Side-chain substitutions in a minibinder against Protein C10

The target is Protein C10 from Microgastrinae.

Target sequence: MASVTTFNADTAKAALNDVLLALNAPENVQKLSEAKESSGNEMMKMMQFIFPIVTQIQMDVIKKYGFSEGREGTIQFAQFIRTLEREDPEIARLHNQVRSYFLPSVASSPSAEASL

Starting binder sequence: MSIEERLEREIRSLEKLAEDIELTAEITSYPSDKAVYRAIAALIRERIRRLRRALRRERRRAAAQ

In silico complex, binder last:
Amino acid sequence: MASVTTFNADTAKAALNDVLLALNAPENVQKLSEAKESSGNEMMKMMQFIFPIVTQIQMDVIKKYGFSEGREGTIQFAQFIRTLEREDPEIARLHNQVRSYFLPSVASSPSAEASL
Amino acid sequence: MSIEERLEREIRSLEKLAEDIELTAEITSYPSDKAVYRAIAALIRERIRRLRRALRRERRRAAAQ
Repeated sequence: MASVTTFNADTAKAALNDVLLALNAPENVQKLSEAKESSGNEMMKMMQFIFPIVTQIQMDVIKKYGFSEGREGTIQFAQFIRTLEREDPEIARLHNQVRSYFLPSVASSPSAEASL
Repeated sequence: MSIEERLEREIRSLEKLAEDIELTAEITSYPSDKAVYRAIAALIRERIRRLRRALRRERRRAAAQ
């Protein structure tokens, strides 16, 4: 049985990878695309529509690792990742990818020619 | 759903969002993220203020009928 007290670097990598897999699942890609369309290119509306979707996906994943659903589990998860990523560059790399779904502007913007 | 009910629902939704984003800003260890989340939350709270003014106007209009 997984619990928060056994959360470590290995389970952190597994949890972050599972979050990324969920974010890239076709159903969720479609939800996020529809939310982007509904936002009309307005940053506040993008956050209004995107943030709850990404947050819910993350919460659904991390409860399999022993975190409670909701605010308390989200806080605990963030605190564990904050501690672990300081000592493990792979955790930081994975966390950066997850962060880009919450705040697209934190990811490097490729030039116009980079991804055709 | 009435105009008043739509405004009330939108206000509640934005309040929850603002609270969640403010919490996220508090717990993130990345200063640039913290600044962005705080800026977004401030925008949401300004929209809430505008919606509350609209709600008060709608309540006065409805009461005058």

All structures and outcomes described here come from computational prediction, and none has been measured.

For binding to the target, L23I+E26A is predicted to be beneficial relative to the starting binder. Both positions lie in the binder's first helix. I23 rests against target R71 and I75 as the leucine did, while A26 grazes target R82 where the glutamate had no stable contact. These small changes do not show which substitution helps. The mutant becomes the reference, the design on which further substitutions are made and judged.

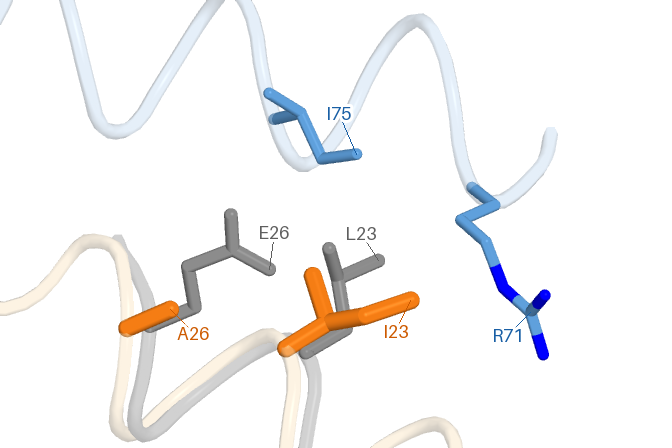
L23I+E26A near target R71 and I75, with old side chains in gray, new ones in orange and target residues in blue. In every panel, a dashed line is a polar contact in that particular model; the description keeps to bonds found in a majority of the models.

When Y30R+I44V is applied, contact with the target should weaken greatly. Y30, in the binder's loop, hydrogen-bonds to target E85 and lies against E85 and R99. Arginine instead bonds to target N96 and brings a positive charge close to R99, which is probably unfavorable. In the second helix, V44 keeps the isoleucine's contact with target M44. The reference stands.

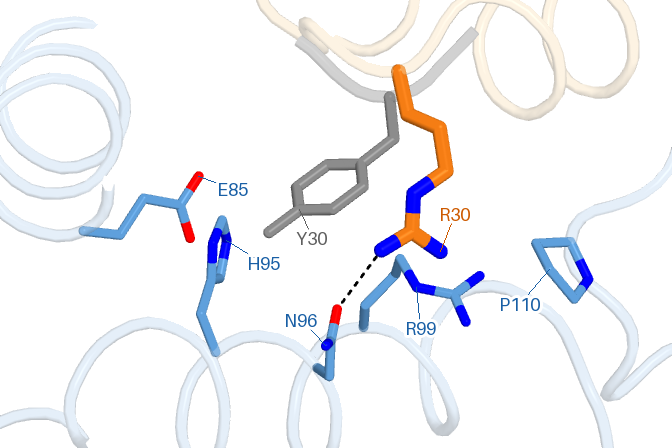
Y30R with target E85, H95, N96, R99 and P110.

T28E+I44V sharply lowers predicted affinity and is discarded. Loop residue T28 has no lasting target contact, whereas glutamate forms a salt bridge with target R99, and V44 still meets target M44. However, binder D33 loses target L103 and binder Y37 loses target F51. The new charge pair may draw the loop out of position, although the shared I44V could also be responsible.

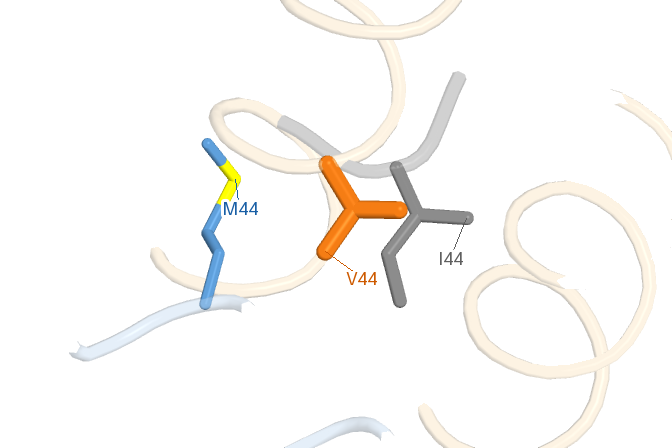
I44V beside target M44.

V36T+R52K is predicted to be roughly neutral for binding. In the second helix, V36 leans on target V106, while the similarly sized but more polar threonine only brushes target L103. Neither arginine nor lysine at binder position 52 engages the target steadily. Both sites seem to tolerate conservative changes, and the reference is kept.

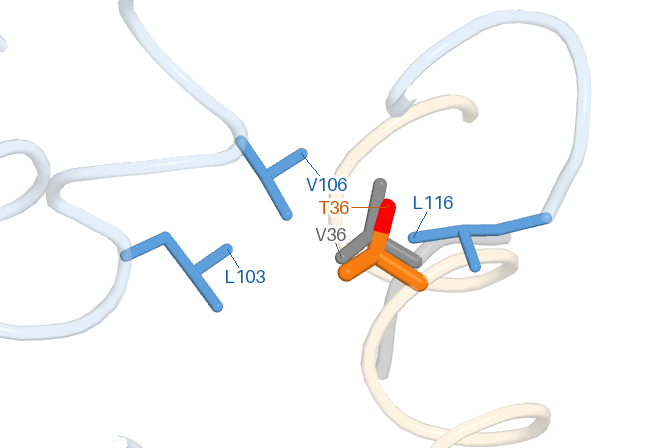
V36T with target L103, V106 and L116.

With L14S+Y30Q, contact with the target should become much weaker. L14, in the first helix, sits against target Q48, a contact that the small serine does not maintain. Glutamine at binder position 30 still lies on target R99 but loses the tyrosine's hydrogen bond and packing with E85. Either loss could matter, and neither substitution is retained.

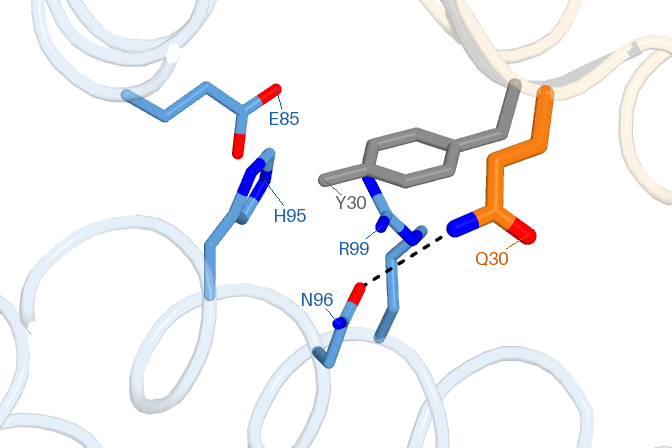
Y30Q with target E85, H95, N96 and R99.

D33M+Y37L lowers computed affinity by a wide margin and is rejected. In the reference's second helix, D33 forms a salt bridge with target R99 and touches L103, while Y37 spans target M47, F51 and L103. The mutant cannot be placed reliably on the target, so its contacts are unknown. Removing a charge pair and a broad aromatic surface together plausibly leaves this helix poorly anchored.

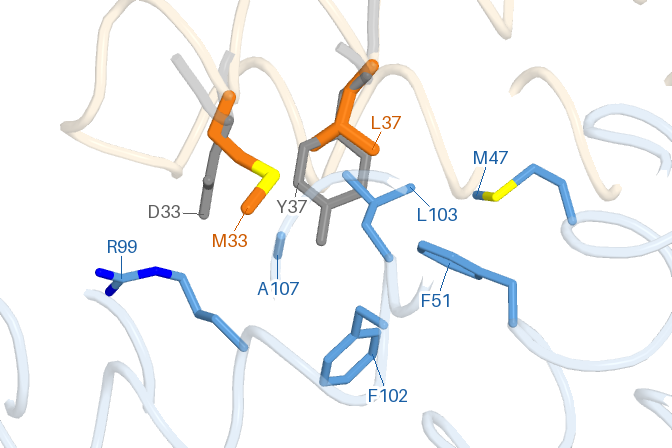
D33M+Y37L with target M47, F51, R99, F102, L103 and A107.

For binding, I27Y+D33V is predicted to be strongly detrimental. I27, at the end of the first helix, contacts target I75 and A78, and its backbone hydrogen-bonds to R82. Tyrosine keeps the nonpolar contacts and adds a bond to target Q79, but the R82 bond disappears. V33 cannot form the salt bridge with target R99, and binder Y30 and Y37 lose target E85 and F51, respectively. The new bond apparently cannot offset these losses, and the reference is unchanged.

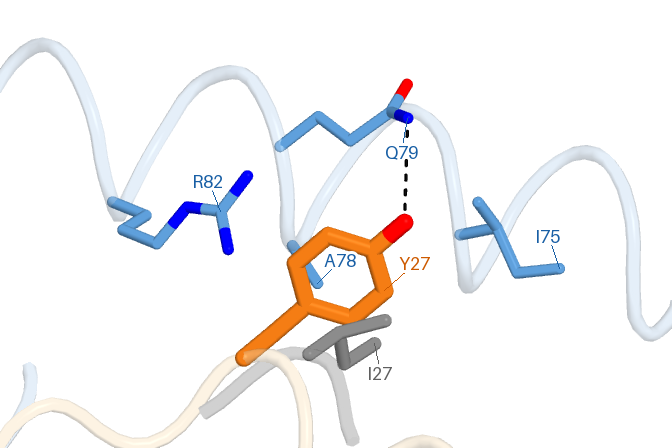
I27Y with target I75, A78, Q79 and R82.

Under Y37N+R52K, the modelled interaction weakens. The small, polar asparagine scarcely reaches target M47 and L103 and gives up F51, all of which the tyrosine ring covers. Binder position 52 stays clear of the target, and R52K was already part of a neutral mutant, so the missing ring is the likelier cause. The pair is dropped.

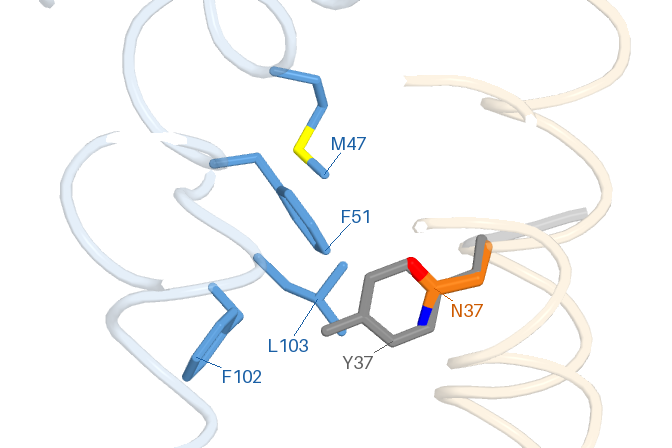
Y37N with target M47, F51, F102 and L103.

D20E+T24V, in the first helix, reduces expected affinity severely. D20 forms a salt bridge with target R71, but the longer glutamate loses it and only skims target F51. V24 meets F51 as threonine did, although binder Y37 no longer does. Keeping a charge evidently need not keep its pairing, though the valine may share the blame. The reference remains in place.

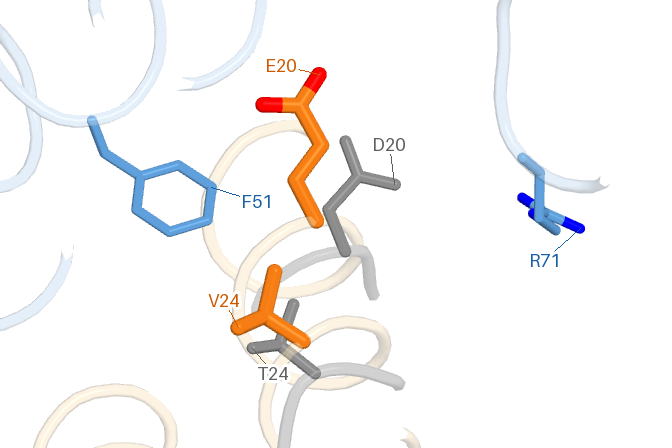
D20E+T24V with target F51 and R71.

I21V alone is predicted to be detrimental to binding and is not adopted. From the first helix, I21 fits against target M47 and F51. Valine, one carbon smaller, makes only marginal contact with M47, and binder Y30 also loses its packing against target E85. In this background, the shorter side chain seems to leave the hydrophobic patch underfilled.

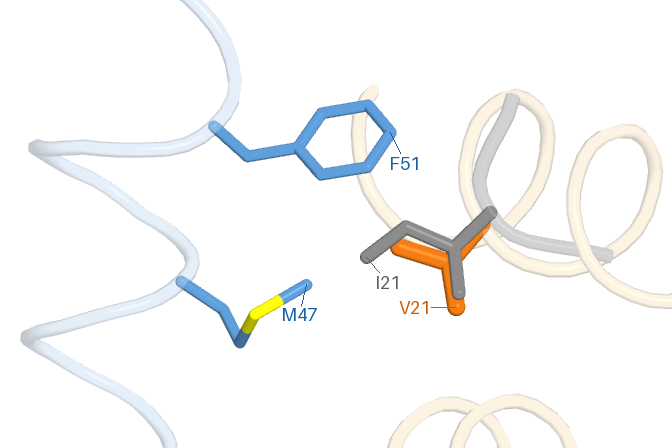
I21V with target M47 and F51.

When I27L is applied, contact with the target should strengthen. Leucine retains the packing against target I75 and the backbone bond to R82, though not the contact with A78. Elsewhere, binder K16 no longer sits near the like-charged target R71. That relief, or leucine's greater helical preference, may contribute, but the contacts offer no clear explanation. This mutant becomes the reference.

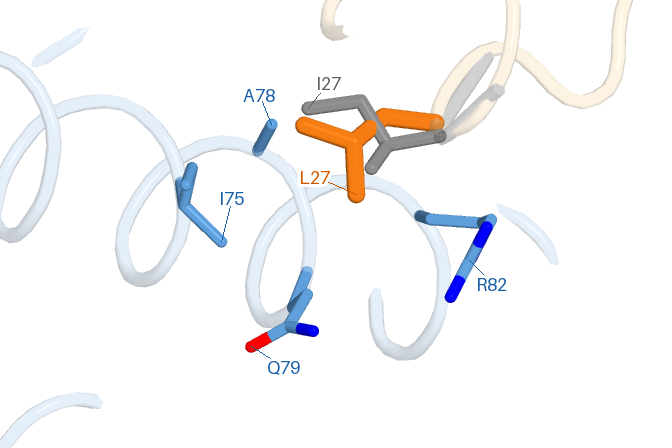
I27L with target I75, A78, Q79 and R82.

D33E+Y37I cuts predicted affinity steeply. E33 preserves the salt bridge with target R99 but loses L103, while I37 keeps only L103 of the tyrosine's partners. Binder L27 and S29 also lose target R82, and binder Y30 loses its bond to target E85. The salt bridge alone therefore seems unable to hold this region in place, and the mutant is set aside.

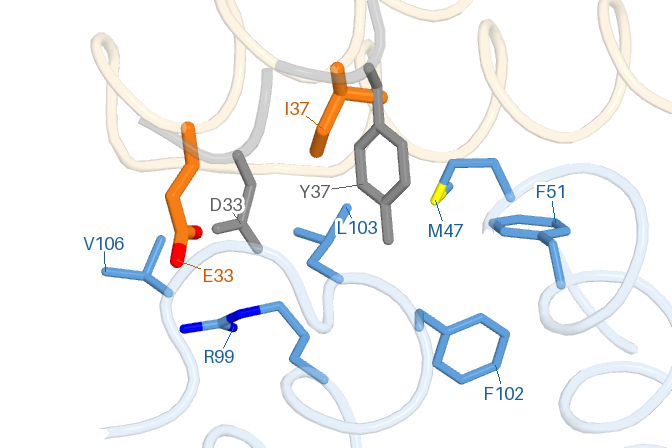
D33E+Y37I with target M47, F51, R99, F102, L103 and V106.

For binding to the target, I21V+I40A is computed to be beneficial. V21 now rests on target F51, though not M47, and A40 in the second helix touches target M43 and M47 as isoleucine did. Binder L17 trades target P52 for M47, and binder L43 gains target M43. Since I21V alone was unfavorable, the alanine probably makes the difference, perhaps by letting the helices settle closer, though it is never tested alone. Both substitutions enter the reference.

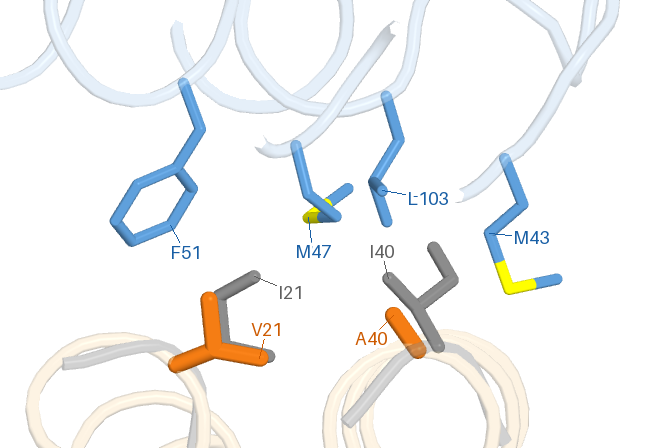
I21V+I40A with target M43, M47, F51 and L103.

With I23W+L27D, the interaction should weaken drastically. W23 keeps the isoleucine's partners, target R71 and I75. D27, however, only fleetingly meets target I75, A78 and Q79, and its backbone loses R82. A carboxylate is probably ill suited to this largely nonpolar site, though the tryptophan's bulk may also cost something. Neither change is kept.

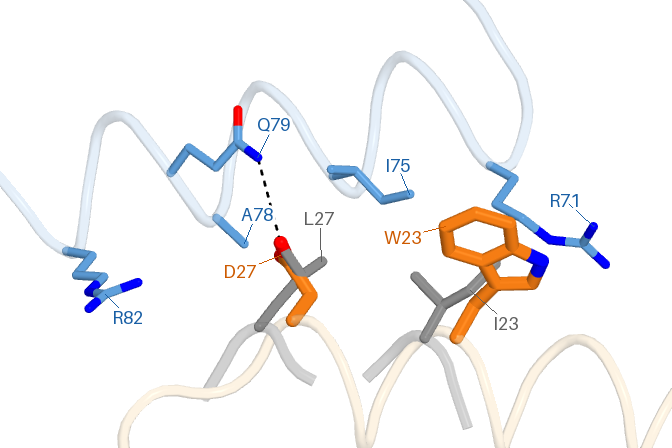
I23W+L27D with target R71, I75, A78, Q79 and R82.

D20E+L27F lowers modelled affinity, leaving the reference as it is. Glutamate again fails to pair with target R71, making only light contact with target F51 and M59. F27 lies against target I75 and Q79 but, like tyrosine before it, gives up A78 and the backbone bond to R82. Both side chains may be too large for their sites.

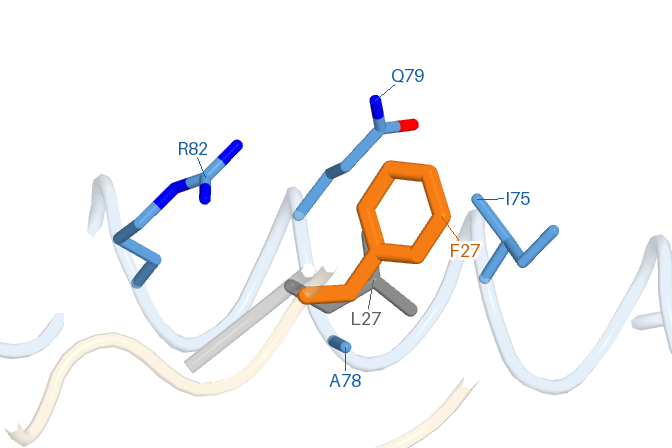
L27F with target I75, A78, Q79 and R82.

E19K, in the first helix, is predicted to be about neutral for binding. A salt bridge with target R71 gives way to a lysine lying against that similarly charged residue. The contacts do not explain why this costs so little, though binder D20 still pairs with R71 and may suffice. The reference retains E19.

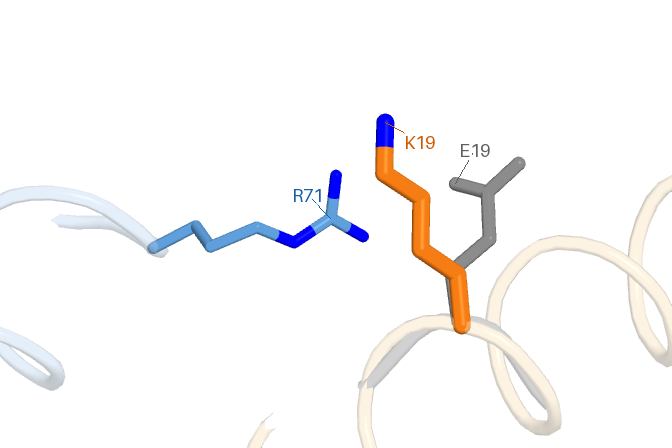
E19K beside target R71.

When V21A+Y30M is applied, contact with the target should weaken. Alanine loses the valine's hold on target F51 and hardly reaches M47. Methionine stays on target R99 but, like arginine and glutamine at this position, loses E85. Binder T24, S29 and D33 also shed contacts, suggesting that the interface loosens beyond the substituted sites. The mutant is not carried forward.

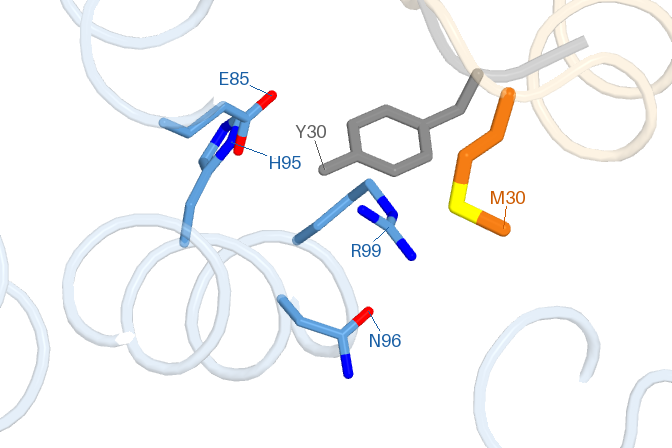
Y30M with target E85, H95, N96 and R99.

Y37W+R47K decreases expected affinity. Tryptophan keeps target M47, F51 and L103 and adds F102, while binder K47, in the second helix, touches target M44 as arginine did. Yet binder S29 loses target R82, and binder Y30 loses target E85. The larger ring may displace the loop, although its effect is not isolated. The reference holds.

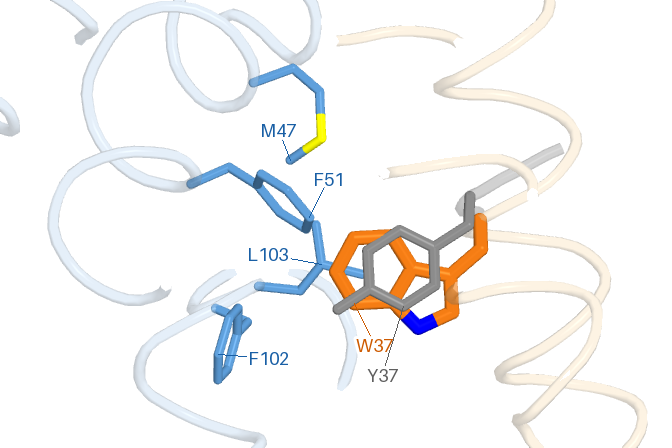
Y37W with target M47, F51, F102 and L103.

For binding, I44V alone is predicted to be essentially neutral and is not adopted. Valine preserves the contact with target M44, so the isoleucine's extra carbon appears dispensable. This suggests that Y30R and T28E drove the earlier losses, although those mutants were built on a different reference.

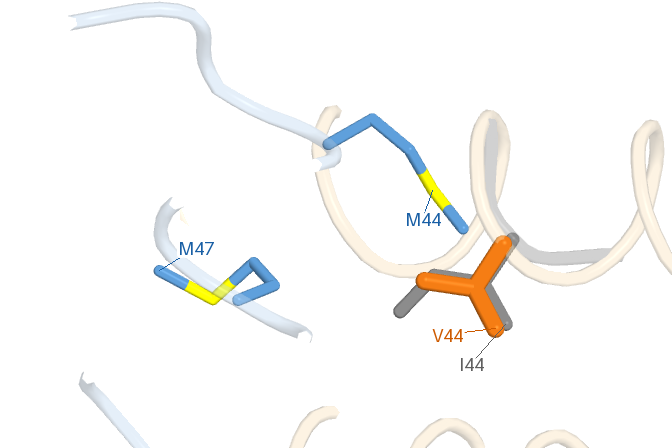
I44V with target M44 and M47.

The best design overall carries I21V+L23I+E26A+I27L+I40A. It is predicted to bind far better than the starting binder, and its interface is modelled with confidence.

Final binder sequence: MSIEERLEREIRSLEKLAEDVEITAALTSYPSDKAVYRAAAALIRERIRRLRRALRRERRRAAAQ

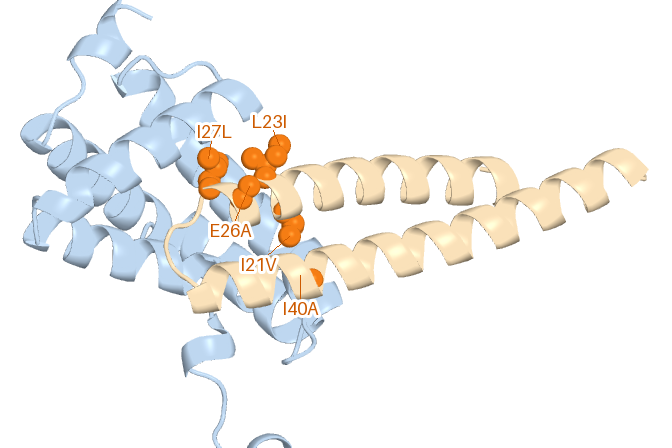
The final complex, with the target in pale blue, the binder in pale orange and side chains that differ from the start as orange spheres.

The predictions favor a binder that covers the target's hydrophobic patch of M43, M44, M47, F51 and L103 with carefully sized side chains. On the binder, these are tyrosine at 37, valine at 21 paired with alanine at 40, and isoleucine or valine at 44, with L14 and L17 alongside at target Q48. Toward target I75, aliphatic residues are preferred at 23 and 27, particularly leucine at 27 with its backbone bonded to target R82. The favored polar anchors are binder D20 to target R71, binder D33 to target R99 and binder Y30 to target E85, whereas binder positions 19, 36 and 52 appear more tolerant.

Although mostly drawn from paired substitutions, the predictions argue against replacing either tyrosine, lengthening or removing these aspartates, placing an aromatic or acidic residue at 27, or introducing glutamate at 28. They also disfavor gaining a new contact at the expense of those that hold the binder's loop against the target.